Biochemist: Which surface does this nanobody cover on its target, an ankyrin domain protein from Campylobacter?

The target sequence is: MRKILVIGAVFTLLFAGCGAKNRTIRNAIKDNNTTVLDERITPENINRYVAKGMTPLMFAIRNGANLDTIKDLVSKGADVNQANRKLHDPIYYSVIYDRLDVLKYLVSVGATSKISLQHLKDIAGKKGFLDVQTYLETLKF

The starting binder is: QLQLVESGGGLVQAGGSMRLSCAASRNVDFSFMGWHRQAPGKQRELVAKIVYGTPDYADSVKGRFTISRDNTKNTVYLQMNSLKVEDTAVYYCAAIDSSTADVYWGQGTQVTVSS

A model of the two together, with the target as the first chain:
Amino acid sequence: MRKILVIGAVFTLLFAGCGAKNRTIRNAIKDNNTTVLDERITPENINRYVAKGMTPLMFAIRNGANLDTIKDLVSKGADVNQANRKLHDPIYYSVIYDRLDVLKYLVSVGATSKISLQHLKDIAGKKGFLDVQTYLETLKF
Amino acid sequence: QLQLVESGGGLVQAGGSMRLSCAASRNVDFSFMGWHRQAPGKQRELVAKIVYGTPDYADSVKGRFTISRDNTKNTVYLQMNSLKVEDTAVYYCAAIDSSTADVYWGQGTQVTVSS
Repeated sequence: MRKILVIGAVFTLLFAGCGAKNRTIRNAIKDNNTTVLDERITPENINRYVAKGMTPLMFAIRNGANLDTIKDLVSKGADVNQANRKLHDPIYYSVIYDRLDVLKYLVSVGATSKISLQHLKDIAGKKGFLDVQTYLETLKF
Repeated sequence: QLQLVESGGGLVQAGGSMRLSCAASRNVDFSFMGWHRQAPGKQRELVAKIVYGTPDYADSVKGRFTISRDNTKNTVYLQMNSLKVEDTAVYYCAAIDSSTADVYWGQGTQVTVSS
């Protein structure tokens, strides 16, 4: 009975700790707080989901993190090519959220996309993201 | 503070021809030079481009429009033949600096095709 309670308590703490760590990482990203990211990001969690279908890097792009925060995540080992189950990757997120600065950076560090270049251009065009659309015309994946 | 200056727009009758020019204010190596257009109430759309020396065109203008580039003058041209009323738009020059990937836009030039 005491061994079962100890096991149950440890199990509860592990789940609570994971949820609290993800919230802390998400808030640090939203705040561009690289000090907290230095404390909370590890090689083991840098490419795990911190939100539904989003790694720290995808979450950062979606939530408008500045370019320095994006570069910090990549320096910590963020996979610039990781795609979620919908085949959405960091390049895709930079296009749909009109982040030319991030898109340029991702390309400069060798990122590619599972989404075809023509489809990315079509998305940018339909959304009226003129700079992103025009930049995509220079690329070959 | 690179600037792109378009010229050559105006009024033309359907079936006519017009040539647009876009000059860059500095000698920059461009990976992209091209033209977009925006008709009233429509989104801006790509018309023609040169990417690393290779021209390409929107389907709606193929065979009627020709893009060319004079690197000695940092100028891109759009020759528009067999103009249609549907070609009426503000035409914008765009260019991308090959080293920084910065995107530059001109102020636009009006092309009006009368029937």

Structural biologist: It covers a helical patch around the target's Thr134, Tyr135 and Thr138, bordered by Leu130 and the charged Lys104, Asp131 and Glu137. All the structures and binding changes here are computed predictions, not observations.

Biochemist: What happens with Phe32→Leu/Ala101→Gly in the binder?

Structural biologist: Phe32, in the CDR1 loop, rests against the target's Thr134, Glu137 and Thr138, while Ala101 in CDR3 meets its Lys104 and Tyr135. Predicted affinity decreases sharply. The mutant has no reliable placement on the target, and this pair alone cannot show which replacement is responsible.

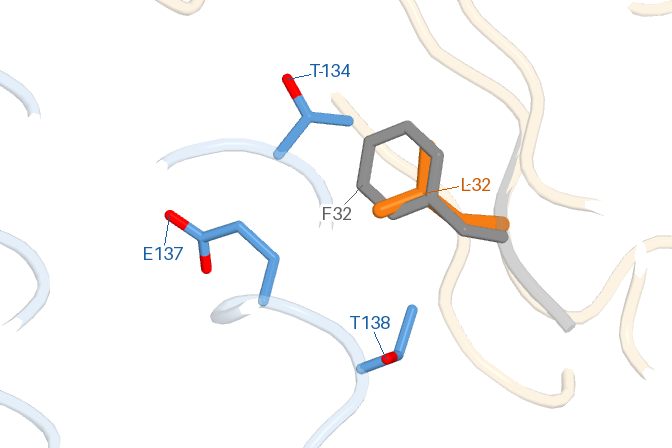
Phe32→Leu near the target's Thr134, Glu137 and Thr138, with the old side chain gray, the new one orange and target residues blue. Here and below, any dashes link polar atoms that lie close in one sampled model; the text goes by what most predictions agree on, which may be fewer bonds.

Biochemist: And Phe32→Tyr/Tyr52→Phe?

Structural biologist: Phe32 has those same neighbors, and Tyr52 in CDR2 grazes the target's Thr138. The predicted effect is strongly negative, with no dependable binding geometry. An added hydroxyl may fit poorly at 32, though removing one at 52 could also matter.

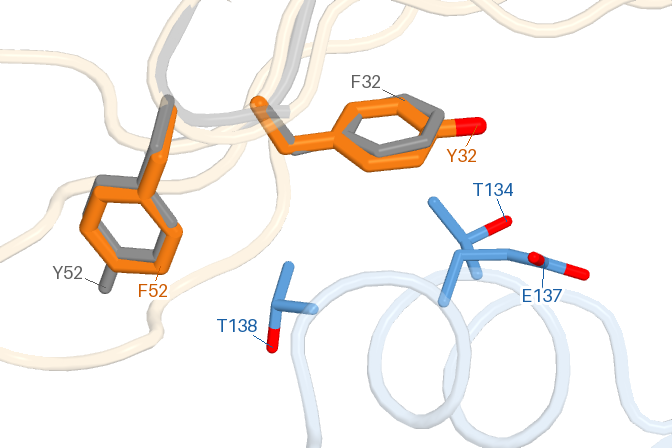
Phe32→Tyr/Tyr52→Phe beside the target's Thr134, Glu137 and Thr138.

Biochemist: What about Asp102→Leu/Val103→Tyr, in CDR3?

Structural biologist: Asp102 forms a salt bridge with the target's Lys104, and Val103 lies against its Asp131 and Thr134. The pair is predicted to be very harmful. The new contacts are uncertain, but lost charge pairing and added bulk are both plausible causes.

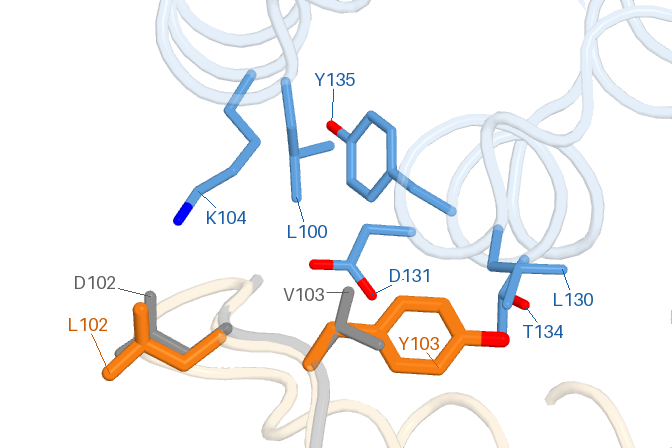
Asp102→Leu/Val103→Tyr with the target's Lys104, Asp131 and Thr134.

Biochemist: How does Asp102→Glu/Val103→Arg do?

Structural biologist: It alters the same salt bridge and packing site, and predicted affinity again decreases greatly. No convincing complex emerges. Glutamate keeps the charge but reaches farther, and arginine may be too long for valine's space.

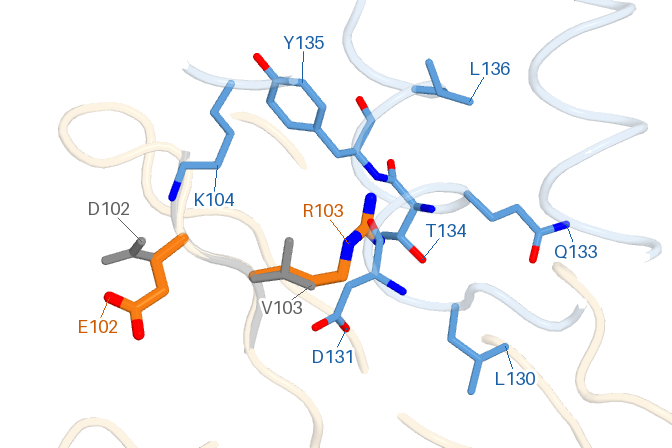
Asp102→Glu/Val103→Arg with the target's Lys104, Asp131 and Thr134.

Biochemist: And Val103→Glu alone?

Structural biologist: Only the valine against the target's Asp131 and Thr134 changes, and the predicted effect is strongly negative. The binder's position is unresolved. Glutamate might be repelled by Asp131, or the site may simply need a compact, nonpolar side chain.

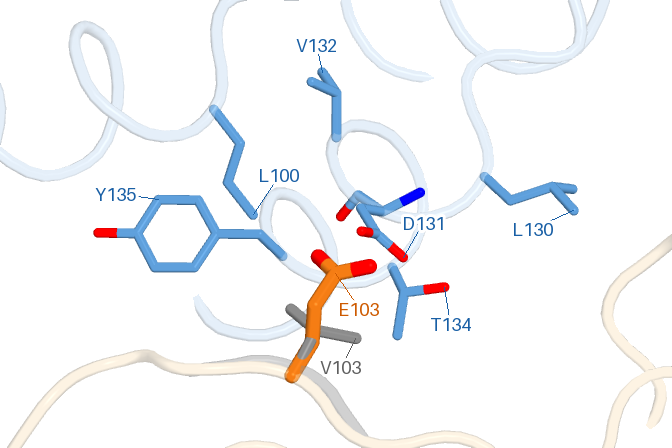
Val103→Glu near the target's Asp131 and Thr134.

Biochemist: What does Phe32→Leu do by itself?

Structural biologist: It removes the ring lying across the target's Thr134, Glu137 and Thr138. Predicted affinity decreases steeply, and no trustworthy arrangement remains. Leucine probably cannot reproduce that broad, flat contact, and this replacement could account for the earlier double mutant's result.

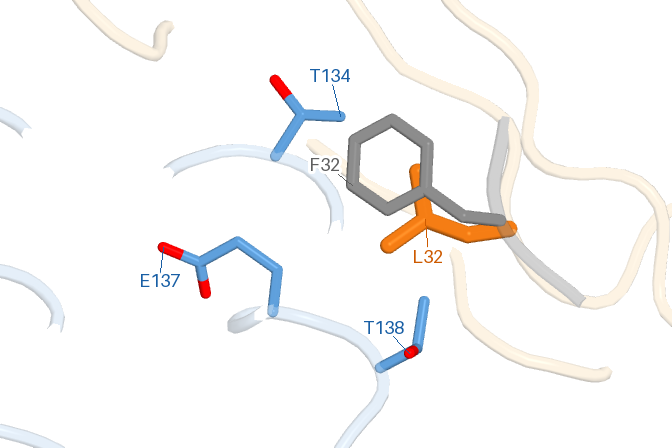
Phe32→Leu against the target's Thr134, Glu137 and Thr138.

Biochemist: And Ala101→Gly by itself?

Structural biologist: Alanine sits against the target's Lys104 and Tyr135. Predicted affinity increases, and this mutant becomes the running best. Glycine only brushes those residues, so added contact is not the explanation. Perhaps its flexibility lets CDR3 settle more comfortably. The earlier pairing with Phe32→Leu masks this benefit.

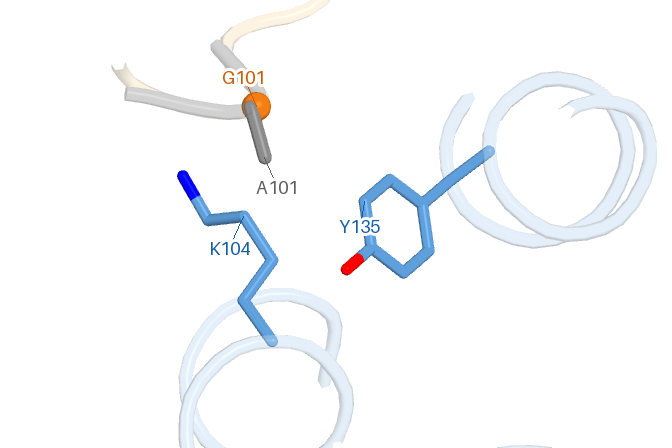
Ala101→Gly beside the target's Lys104 and Tyr135.

Biochemist: With Gly101 carried forward, what about Thr100→Ser/Val103→Leu?

Structural biologist: Thr100 in CDR3 hydrogen-bonds through its backbone to the target's Lys104, and Val103 still meets Asp131 and Thr134. Together the replacements are predicted to be very harmful, leaving the docking uncertain. Serine retains the backbone groups, so I suspect leucine's different shape, but neither is isolated.

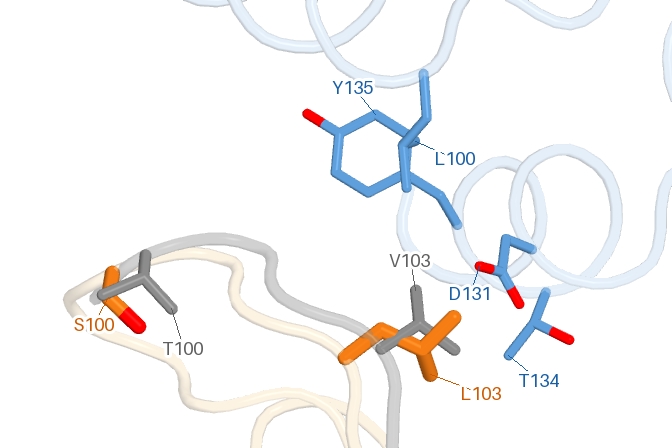
Thr100→Ser/Val103→Leu with the target's Asp131, Thr134 and Tyr135.

Biochemist: What does Ser31→Lys do?

Structural biologist: Ser31 in CDR1 makes only glancing contact with the target's Thr138. Predicted affinity decreases sharply, and the binder cannot be placed with confidence. A long side chain may be hard to accommodate in this background, though the contacts do not say why.

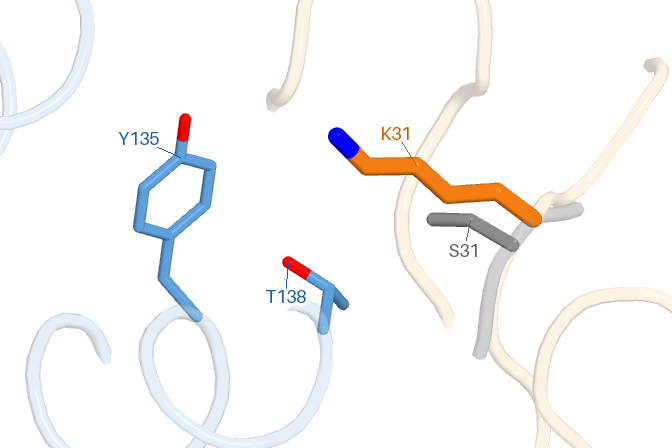
Ser31→Lys near the target's Tyr135 and Thr138.

Biochemist: And Ser31→Lys/Ile96→Val?

Structural biologist: Ser31 skims the target's Thr138, while Ile96 in CDR3 presses on its Thr134 and Tyr135. The predicted effect is positive, so both replacements join Gly101 in the running best. Lys31 now lies against Thr138, and Val96 against Thr134 and Thr138, although the binder's His36 loses its hydrogen bond to Thr134. Trimming position 96 may let the binder shift enough to accommodate lysine. Valine's effect without lysine remains unknown.

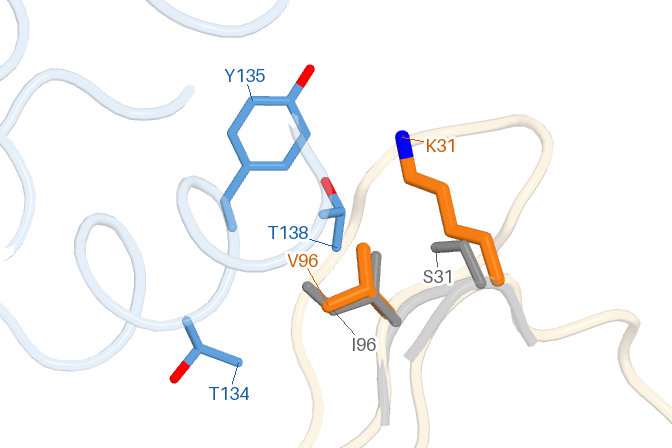
Ser31→Lys/Ile96→Val with the target's Thr134, Tyr135 and Thr138.

Biochemist: How about Ala94→Arg/Asp102→Ser?

Structural biologist: Ala94, at the base of CDR3, scarcely reaches the target's Thr134, and Asp102 pairs with its Lys104. Predicted affinity decreases greatly, with no clear binding mode. Arginine may crowd the interface, and serine cannot form the salt bridge; either could be responsible.

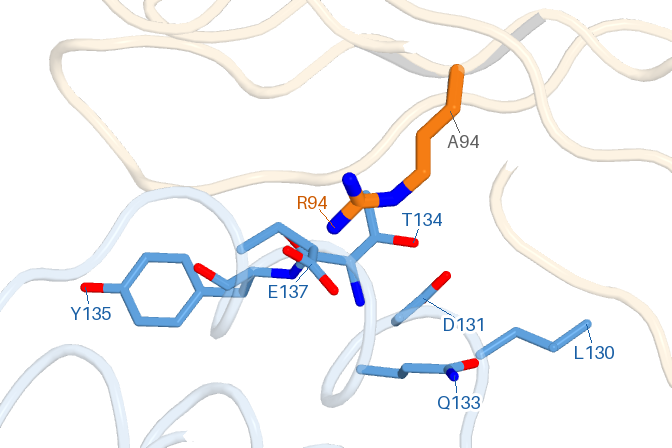
Ala94→Arg near the target's Leu130, Thr134 and Glu137.

Biochemist: What happens with Tyr52→Asp/Thr54→Glu, in CDR2?

Structural biologist: Tyr52 lightly touches the target's Thr138, and Thr54 has no consistent partner. The pair is predicted to be helpful, and both enter the running best. Neither new residue makes a steady target contact, so contacts do not explain the gain. Longer-range attraction to target lysines is one possibility.

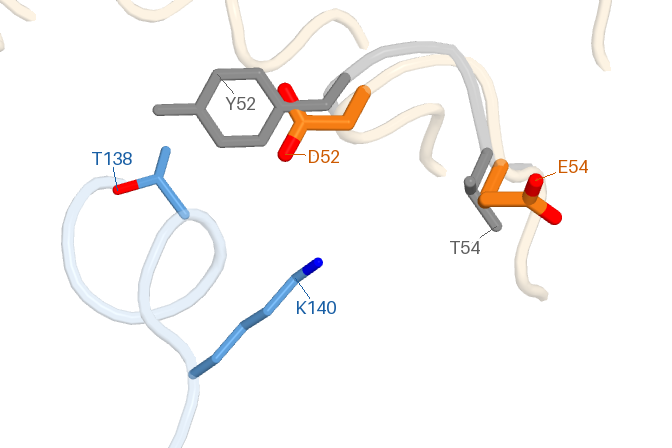
Tyr52→Asp/Thr54→Glu with the target's Thr138 and Lys140.

Biochemist: And Gly101→Phe/Val103→Tyr?

Structural biologist: Gly101 now grazes the target's Leu100, Lys104 and Tyr135, while Val103 rests on its Asp131 and Thr134. The predicted effect is strongly negative. No reliable geometry results, but the aromatic rings may overfill the space between CDR3 and the target.

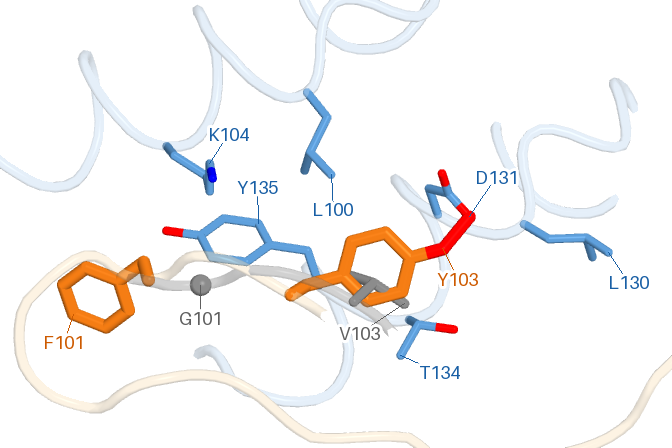
Gly101→Phe/Val103→Tyr with the target's Lys104, Asp131, Thr134 and Tyr135.

Biochemist: What about Lys31→Glu/Thr100→Tyr?

Structural biologist: Lys31 leans on the target's Thr138, and Thr100 makes its backbone hydrogen bond to Lys104. Predicted affinity decreases by a large margin. Yet the new residues keep both contacts, and the binder's Asp52 gains a salt bridge with the target's Lys140. The contacts leave this loss unexplained.

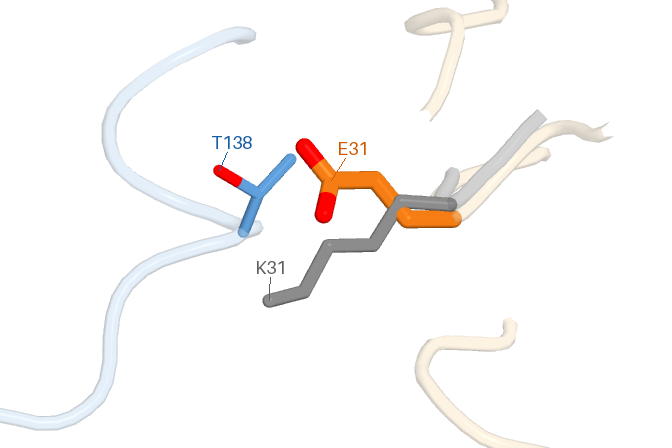
Lys31→Glu beside the target's Thr138.

Biochemist: And Phe32→Ile?

Structural biologist: Phe32 still spans the target's Thr134, Glu137 and Thr138. The replacement is predicted to be very harmful, and the binder has no well-defined position. As with leucine, hydrophobicity alone seems a poor substitute for the ring's shape.

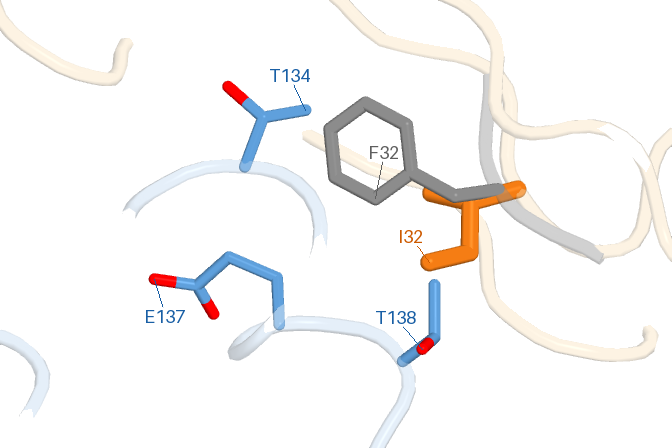
Phe32→Ile against the target's Thr134, Glu137 and Thr138.

Biochemist: Which design is best overall?

Structural biologist: The one carrying Ser31→Lys/Tyr52→Asp/Thr54→Glu/Ile96→Val/Ala101→Gly, whose predicted affinity increases greatly over the start and whose interface is modelled with confidence.

Its sequence is: QLQLVESGGGLVQAGGSMRLSCAASRNVDFKFMGWHRQAPGKQRELVAKIVDGEPDYADSVKGRFTISRDNTKNTVYLQMNSLKVEDTAVYYCAAVDSSTGDVYWGQGTQVTVSS

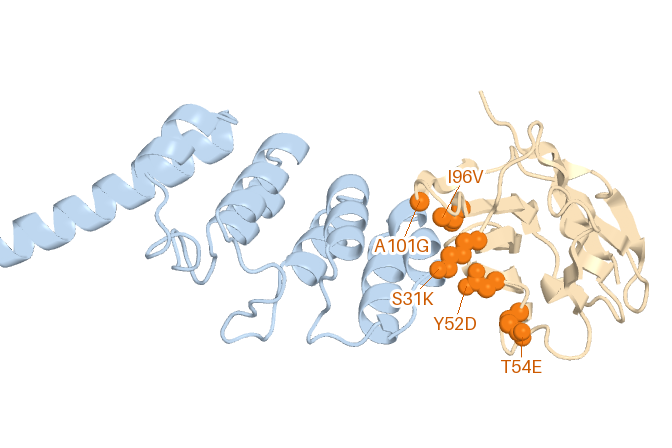
The whole final complex, with the target pale blue, the binder pale orange and side chains that differ from the start as orange spheres.

Biochemist: So what does this target want from a binder?

Structural biologist: The predictions favor closely fitted nonpolar side chains around the target's Thr134 and Thr138: phenylalanine at binder position 32, valine at 103, and valine at 96 together with lysine at 31. They also favor glycine at 101 and, as a pair, acidic residues at 52 and 54.

The favored design holds the target's Lys104 through Asp102 and the backbone of Thr100, and its Glu137 through Leu46 and a salt bridge from Lys49. In the binder's framework, Arg44 and Trp105 cover the target's Leu130, Trp105 hydrogen-bonds to its Asp131, and Gln43 to the backbone of its Lys126.

The predictions argue against leucine or isoleucine at 32, glutamate at 103, and lysine at 31 while 96 remains isoleucine. Larger residues at 103, arginine at 94, phenylalanine at 101, glutamate at 31 and replacements at 100 or 102 also look unfavorable, though that evidence comes only from combined replacements.